A binder to this site on the WYL domain-containing protein had to cover exposed hydrophobic side chains on β-strands while accommodating the charged groups and polar backbone around them. All structures and binding effects described here came from computation rather than experiment.

Target sequence: MLGLFKRSIESKQKIIIFYIDSDNKLTERYIRVIEIKENSILAYCFYRKQVRTFNMENILSAGKVRKKVVS

Starting antibody Fv: VH: QVQLQQSGPRLVRPSQTLSLTCAISGDSVTNSRYLWSWIRQSPSRGLEWLGRTFYHKRWRDDYAVSVKSRITVNPDTSRNQFTLQLNSVTPEDTALYYCARKDLFSDYYPRRAYYWGQGTLVTVSS VL: QSALTQPASVSGSPGQSITISCTGTSSDDGYYDSFSWYQQHPDKAPKVLLYEVSNRASGVSSRFSGSKSGNTASLTISGLQAEDQADYHCSSNSETDGEVFGGGTKLTVL

Residues were numbered sequentially along each chain, not by an antibody scheme. Each round mutated the best design so far, the baseline, and was compared with it.

Round 1 introduced heavy-chain p.Arg33Asp in CDR-H1, where arginine had no lasting contact with the target. Predicted affinity rose, and the mutation was kept. Aspartate made no contact either, so the contacts did not explain the gain, although longer-range electrostatics may have contributed.

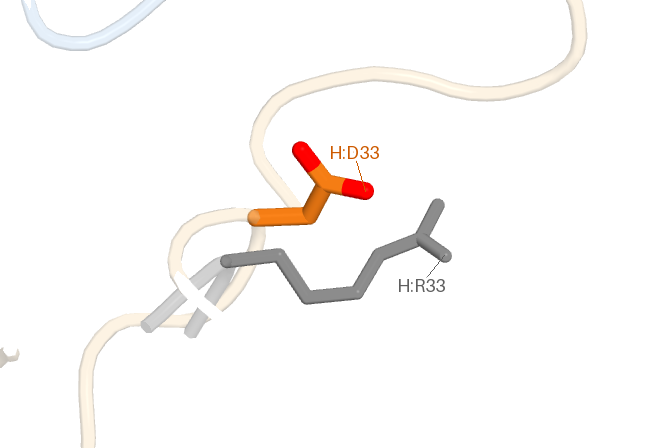
Heavy-chain p.Arg33Asp, with the old side chain gray and the new one orange; target residues, blue in close-ups, were too distant to draw. Each close-up shows one of several predicted models, with close polar atoms joined by dashes; a bond that most other predictions lack is treated as absent in the text.

Round 2 combined heavy-chain p.Phe54Ile (CDR-H2) and p.Tyr108Glu (CDR-H3). Phe54 had rested against target Leu26 and Leu60, and Tyr108 against target Lys64, with which it shared a backbone hydrogen bond. Predicted affinity fell, and both were discarded. Glu108 added a salt bridge to Lys64, but Ile54 lost Leu26, suggesting that reduced packing outweighed the new charge pair.

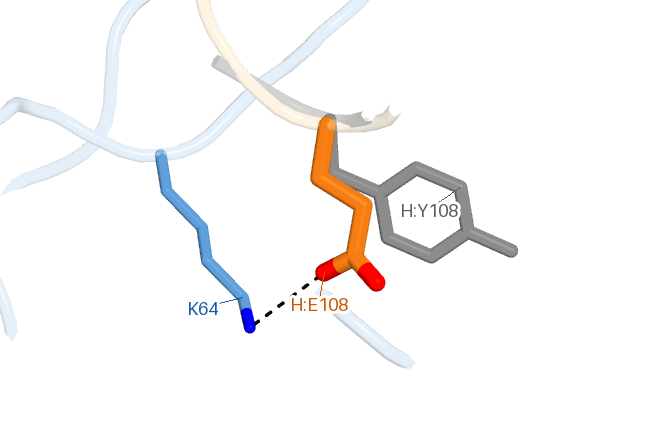
Heavy-chain p.Tyr108Glu beside target Lys64.

In round 3, heavy-chain p.Leu104Trp and p.Pro110Tyr altered CDR-H3. Leu104 had touched target Phe18, while Pro110 met target Ile16 and hydrogen-bonded through its backbone to target Arg66. A large fall in predicted affinity ruled the pair out. Trp104 additionally reached target Ser61 and Tyr110 bonded to target Lys64 instead of Arg66, but the antibody shifted, losing contacts with target Ile20, Leu26 and Glu57. The added bulk probably displaced it.

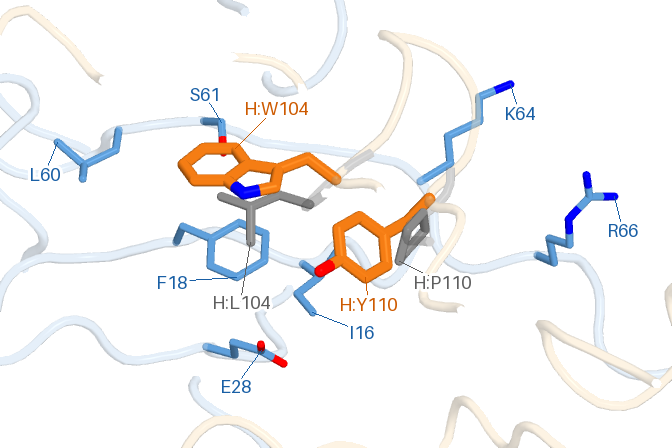
Heavy-chain p.Leu104Trp and p.Pro110Tyr with target Ile16, Phe18, Ser61, Lys64 and Arg66.

Round 4 tested heavy-chain p.Lys57Ile in CDR-H2, where lysine lay against target Glu57. Predicted affinity was essentially unchanged, and the baseline stood. Isoleucine kept the contact, implying that the positive charge contributed little.

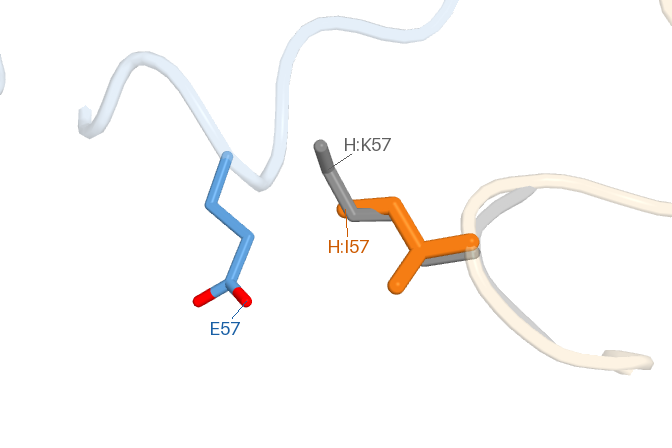
Heavy-chain p.Lys57Ile beside target Glu57.

Heavy-chain p.Arg52Tyr, in round 5, replaced a CDR-H2 arginine that only grazed target Leu26. Predicted affinity fell, so arginine stayed. Tyrosine made the same marginal contact, which left the loss unexplained.

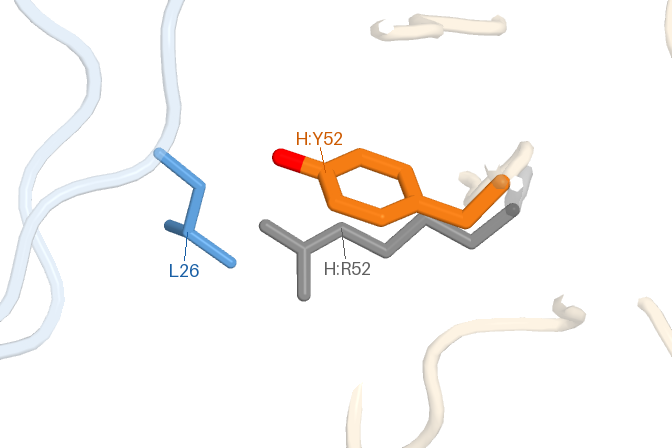
Heavy-chain p.Arg52Tyr near target Leu26.

Round 6 paired heavy-chain p.Phe105Trp and p.Tyr109Asp in CDR-H3. Phe105 had covered target Ile16, Phe18 and Ser61 through Gly63, and Tyr109 had lain along target Lys64 through Arg66. Predicted affinity fell sharply, and neither was retained. Trp105 moved off Ala62 toward Lys64 and Arg66, while Asp109 merely brushed Arg66. An oversized ring at one position, lost aromatic packing at the other, or both could have been responsible.

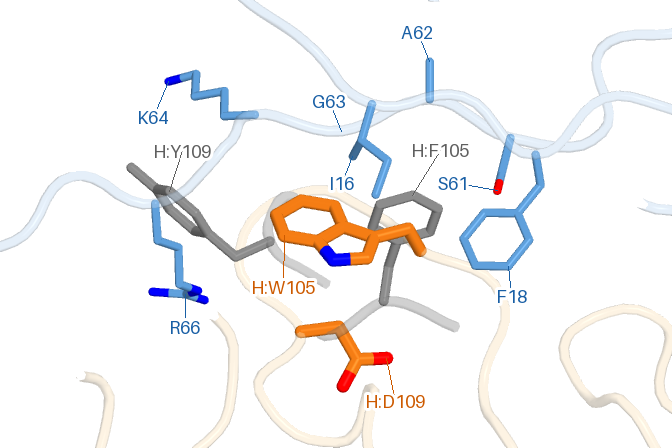
Heavy-chain p.Phe105Trp and p.Tyr109Asp with target Ile16, Phe18, Ser61 through Lys64, and Arg66.

Round 7 made heavy-chain p.Tyr55Val (CDR-H2) and p.Leu104Gly. Tyr55 had skimmed target Leu60, and Leu104 had sat against target Phe18. The variant was dropped after a steep fall in predicted affinity. Neither new residue held a contact. Uncovering Phe18 was a plausible cost, as was a more flexible CDR-H3, but the mutations were not separated.

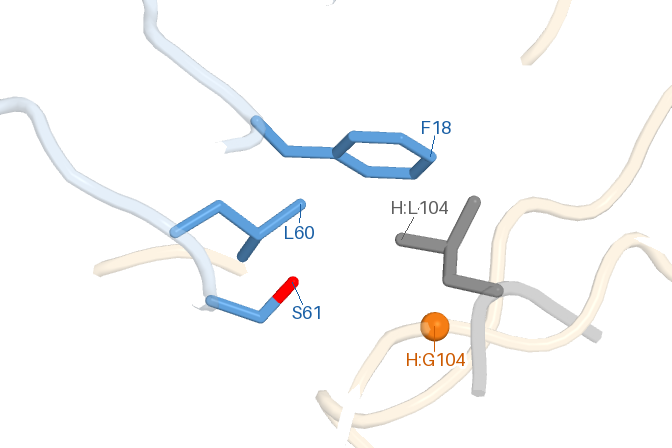
Heavy-chain p.Leu104Gly with target Phe18, Leu60 and Ser61.

In round 8, heavy-chain p.Phe105Tyr added a hydroxyl to the ring over target Ile16 and Phe18, and light-chain p.Asp29Val changed a non-contacting CDR-L1 residue. Predicted affinity fell, leaving the baseline in place. Tyr105 kept most of the packing and hydrogen-bonded to target Ser61 and Lys64, while Val29 stayed clear of the target. The new bonds may not have repaid the cost of stripping water from the hydroxyl.

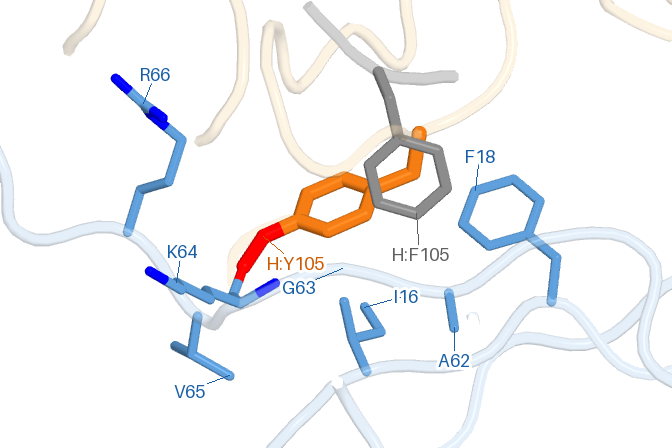
Heavy-chain p.Phe105Tyr with target Ile16, Phe18 and Ala62 through Arg66.

Round 9 applied heavy-chain p.Phe105Tyr alone, at the same patch of target Ile16, Phe18 and Ser61 through Gly63. The fall in predicted affinity was large, and phenylalanine remained. This time tyrosine retained only target Ala62, suggesting that the largely nonpolar surface accommodated a hydroxyl poorly. Why it had fared less badly alongside the light-chain mutation was unclear.

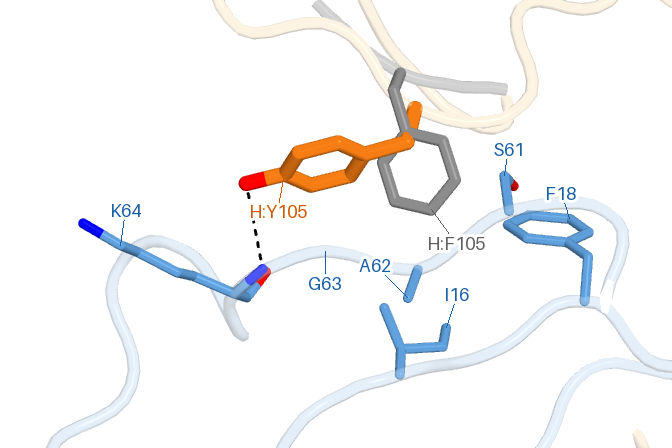
Heavy-chain p.Phe105Tyr with target Ile16, Phe18 and Ser61 through Lys64.

Round 10 joined heavy-chain p.Phe54Tyr with light-chain p.Asn93Ala (CDR-L3). Phe54 had contacted target Leu26 and Leu60, and Asn93 had touched and hydrogen-bonded to target Glu28. Predicted affinity rose, and both entered the baseline. Tyr54 kept both leucine contacts, whereas Ala93 lost the bond and scarcely reached Glu28. That bond was apparently dispensable, but the contacts did not account for the gain, and neither mutation could be credited alone.

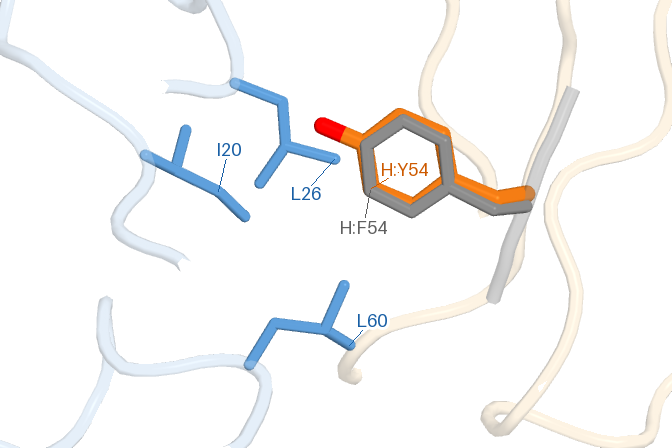
Heavy-chain p.Phe54Tyr with target Ile20, Leu26 and Leu60.

In round 11, heavy-chain p.Tyr108Gly removed the side chain of a residue bonded backbone to backbone with target Lys64. Predicted affinity held about level, and the mutation was not adopted. Glycine preserved the hydrogen bond, consistent with this position acting mainly through its backbone.

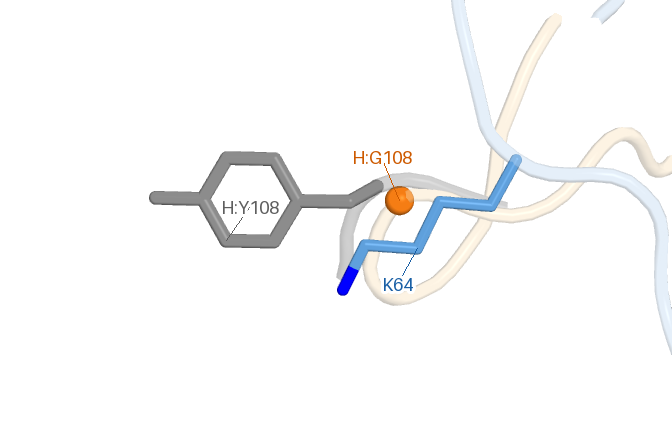
Heavy-chain p.Tyr108Gly beside target Lys64.

Round 12 combined heavy-chain p.Asp33Arg, a reversion at a non-contacting position, with heavy-chain p.Phe105Tyr on the target patch around Ile16 and Phe18. Predicted affinity fell, and the pair was set aside. Arg33 made no contact, Tyr105 touched only target Ser61, and heavy-chain Tyr108 and Tyr109 lost their hold on target Lys64. The hydroxyl again seemed to unsettle CDR-H3, although the reversion may also have contributed.

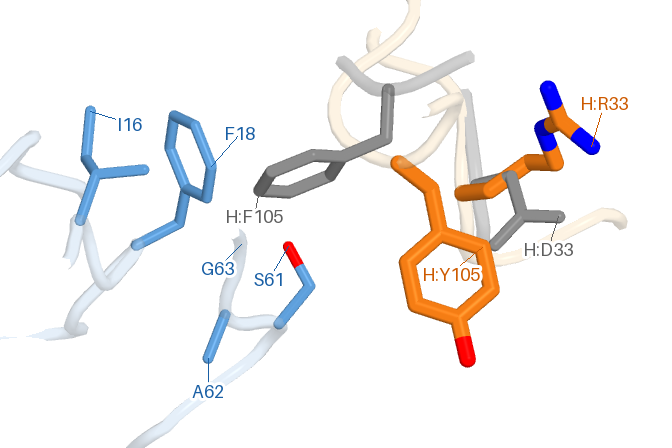
Heavy-chain p.Phe105Tyr and p.Asp33Arg, with target Ile16, Phe18 and Ser61 through Gly63.

Round 13 coupled heavy-chain p.Tyr108Gly with light-chain p.Thr96Lys (CDR-L3). Tyr108 had supplied the backbone bond to target Lys64, and Thr96 had lightly touched target Lys25. Predicted affinity rose, making this variant the baseline. Gly108 kept its bond, and the backbone of Lys96 formed one with Lys25. Light-chain Glu95 also met target Thr27, though it approached the like-charged target Asp21. Because glycine alone had been neutral, the gain probably depended on Lys96, perhaps through a repositioned CDR-L3.

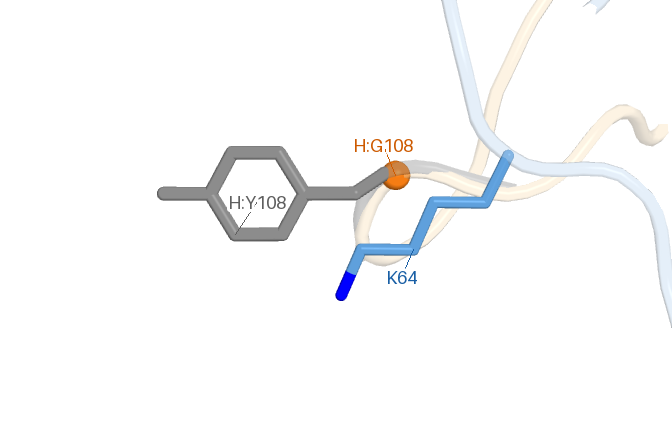
Heavy-chain p.Tyr108Gly next to target Lys64.

Round 14 introduced heavy-chain p.Tyr54Ala and light-chain p.Tyr31His (CDR-L1). Tyr54 had spanned target Ile20, Leu26 and Leu60, and Tyr31 had leaned on target Tyr47. Predicted affinity fell far below the baseline, and both were rejected. His31 kept Tyr47 and added target Tyr30, but Ala54 lost all contact and the antibody shifted. Removing the ring from the aliphatic cluster was the likelier cause, though it was not tested alone.

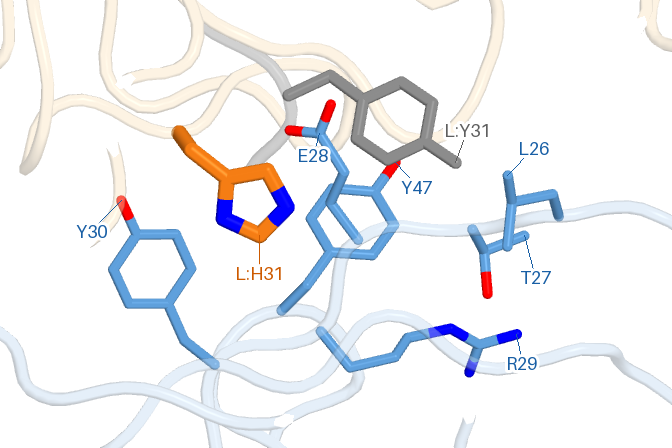
Light-chain p.Tyr31His with target Leu26 through Tyr30, and Tyr47.

Round 15 tested light-chain p.Asp28Asn (CDR-L1) and p.Glu95Asp (CDR-L3). Asp28 had made no stable contact. Glu95 had formed salt bridges with target Arg29 and Arg48, hydrogen-bonded to target Tyr47 and lain by target Thr27 and Asp21. Predicted affinity hardly moved, so the baseline was retained. Asn28 grazed Tyr47, and Asp95 exchanged the glutamate's contacts for a backbone hydrogen bond to target Lys25. That bond and relief of repulsion from Asp21 may have offset the lost salt bridges.

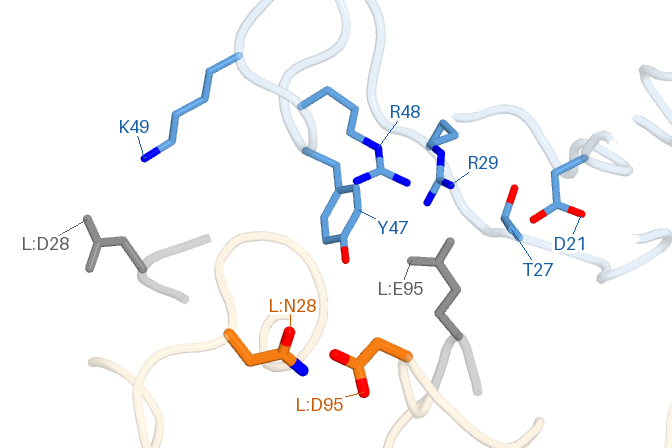
Light-chain p.Asp28Asn and p.Glu95Asp with target Asp21, Thr27, Arg29, Tyr47 and Arg48.

The best design was that of round 13, carrying heavy-chain p.Arg33Asp, p.Phe54Tyr and p.Tyr108Gly with light-chain p.Asn93Ala and p.Thr96Lys. Its predicted affinity was far above that of the starting antibody, and its interface was modelled with confidence.

Final design: VH: QVQLQQSGPRLVRPSQTLSLTCAISGDSVTNSDYLWSWIRQSPSRGLEWLGRTYYHKRWRDDYAVSVKSRITVNPDTSRNQFTLQLNSVTPEDTALYYCARKDLFSDGYPRRAYYWGQGTLVTVSS VL: QSALTQPASVSGSPGQSITISCTGTSSDDGYYDSFSWYQQHPDKAPKVLLYEVSNRASGVSSRFSGSKSGNTASLTISGLQAEDQADYHCSSASEKDGEVFGGGTKLTVL

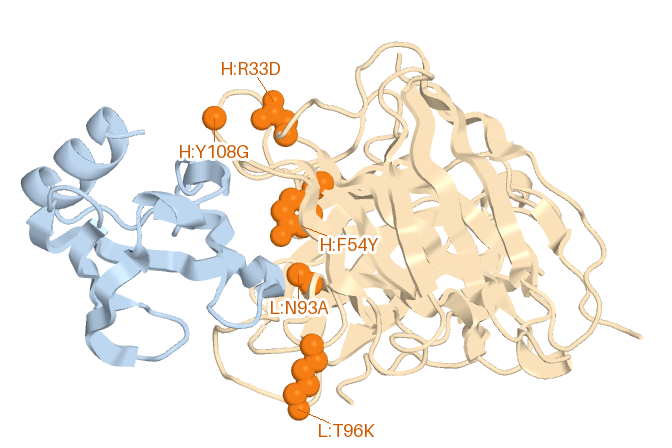
The final complex, with the target pale blue, the antibody pale orange and side chains that differ from the start as orange spheres.

Overall, the predictions favored closely fitted cover for two hydrophobic patches. Around target Ile16 and Phe18, they preferred heavy-chain Phe105, without a hydroxyl, supported by a medium-sized aliphatic Leu104, compact Pro110 and aromatic Tyr109. Over target Ile20, Leu26 and Leu60, they preferred an aromatic ring at heavy-chain position 54. Of these positions, only 105 was tested alone. The favored polar arrangement retained heavy-chain Arg52 and the untested salt bridges from heavy-chain Lys102 and Arg112 to target Glu28, and included heavy-chain Asp33 and light-chain Lys96. Heavy-chain position 57 tolerated isoleucine, and position 108 appeared to need only its backbone. Variants that enlarged or truncated the central hydrophobic side chains lost predicted affinity, even when they gained hydrogen bonds or salt bridges elsewhere.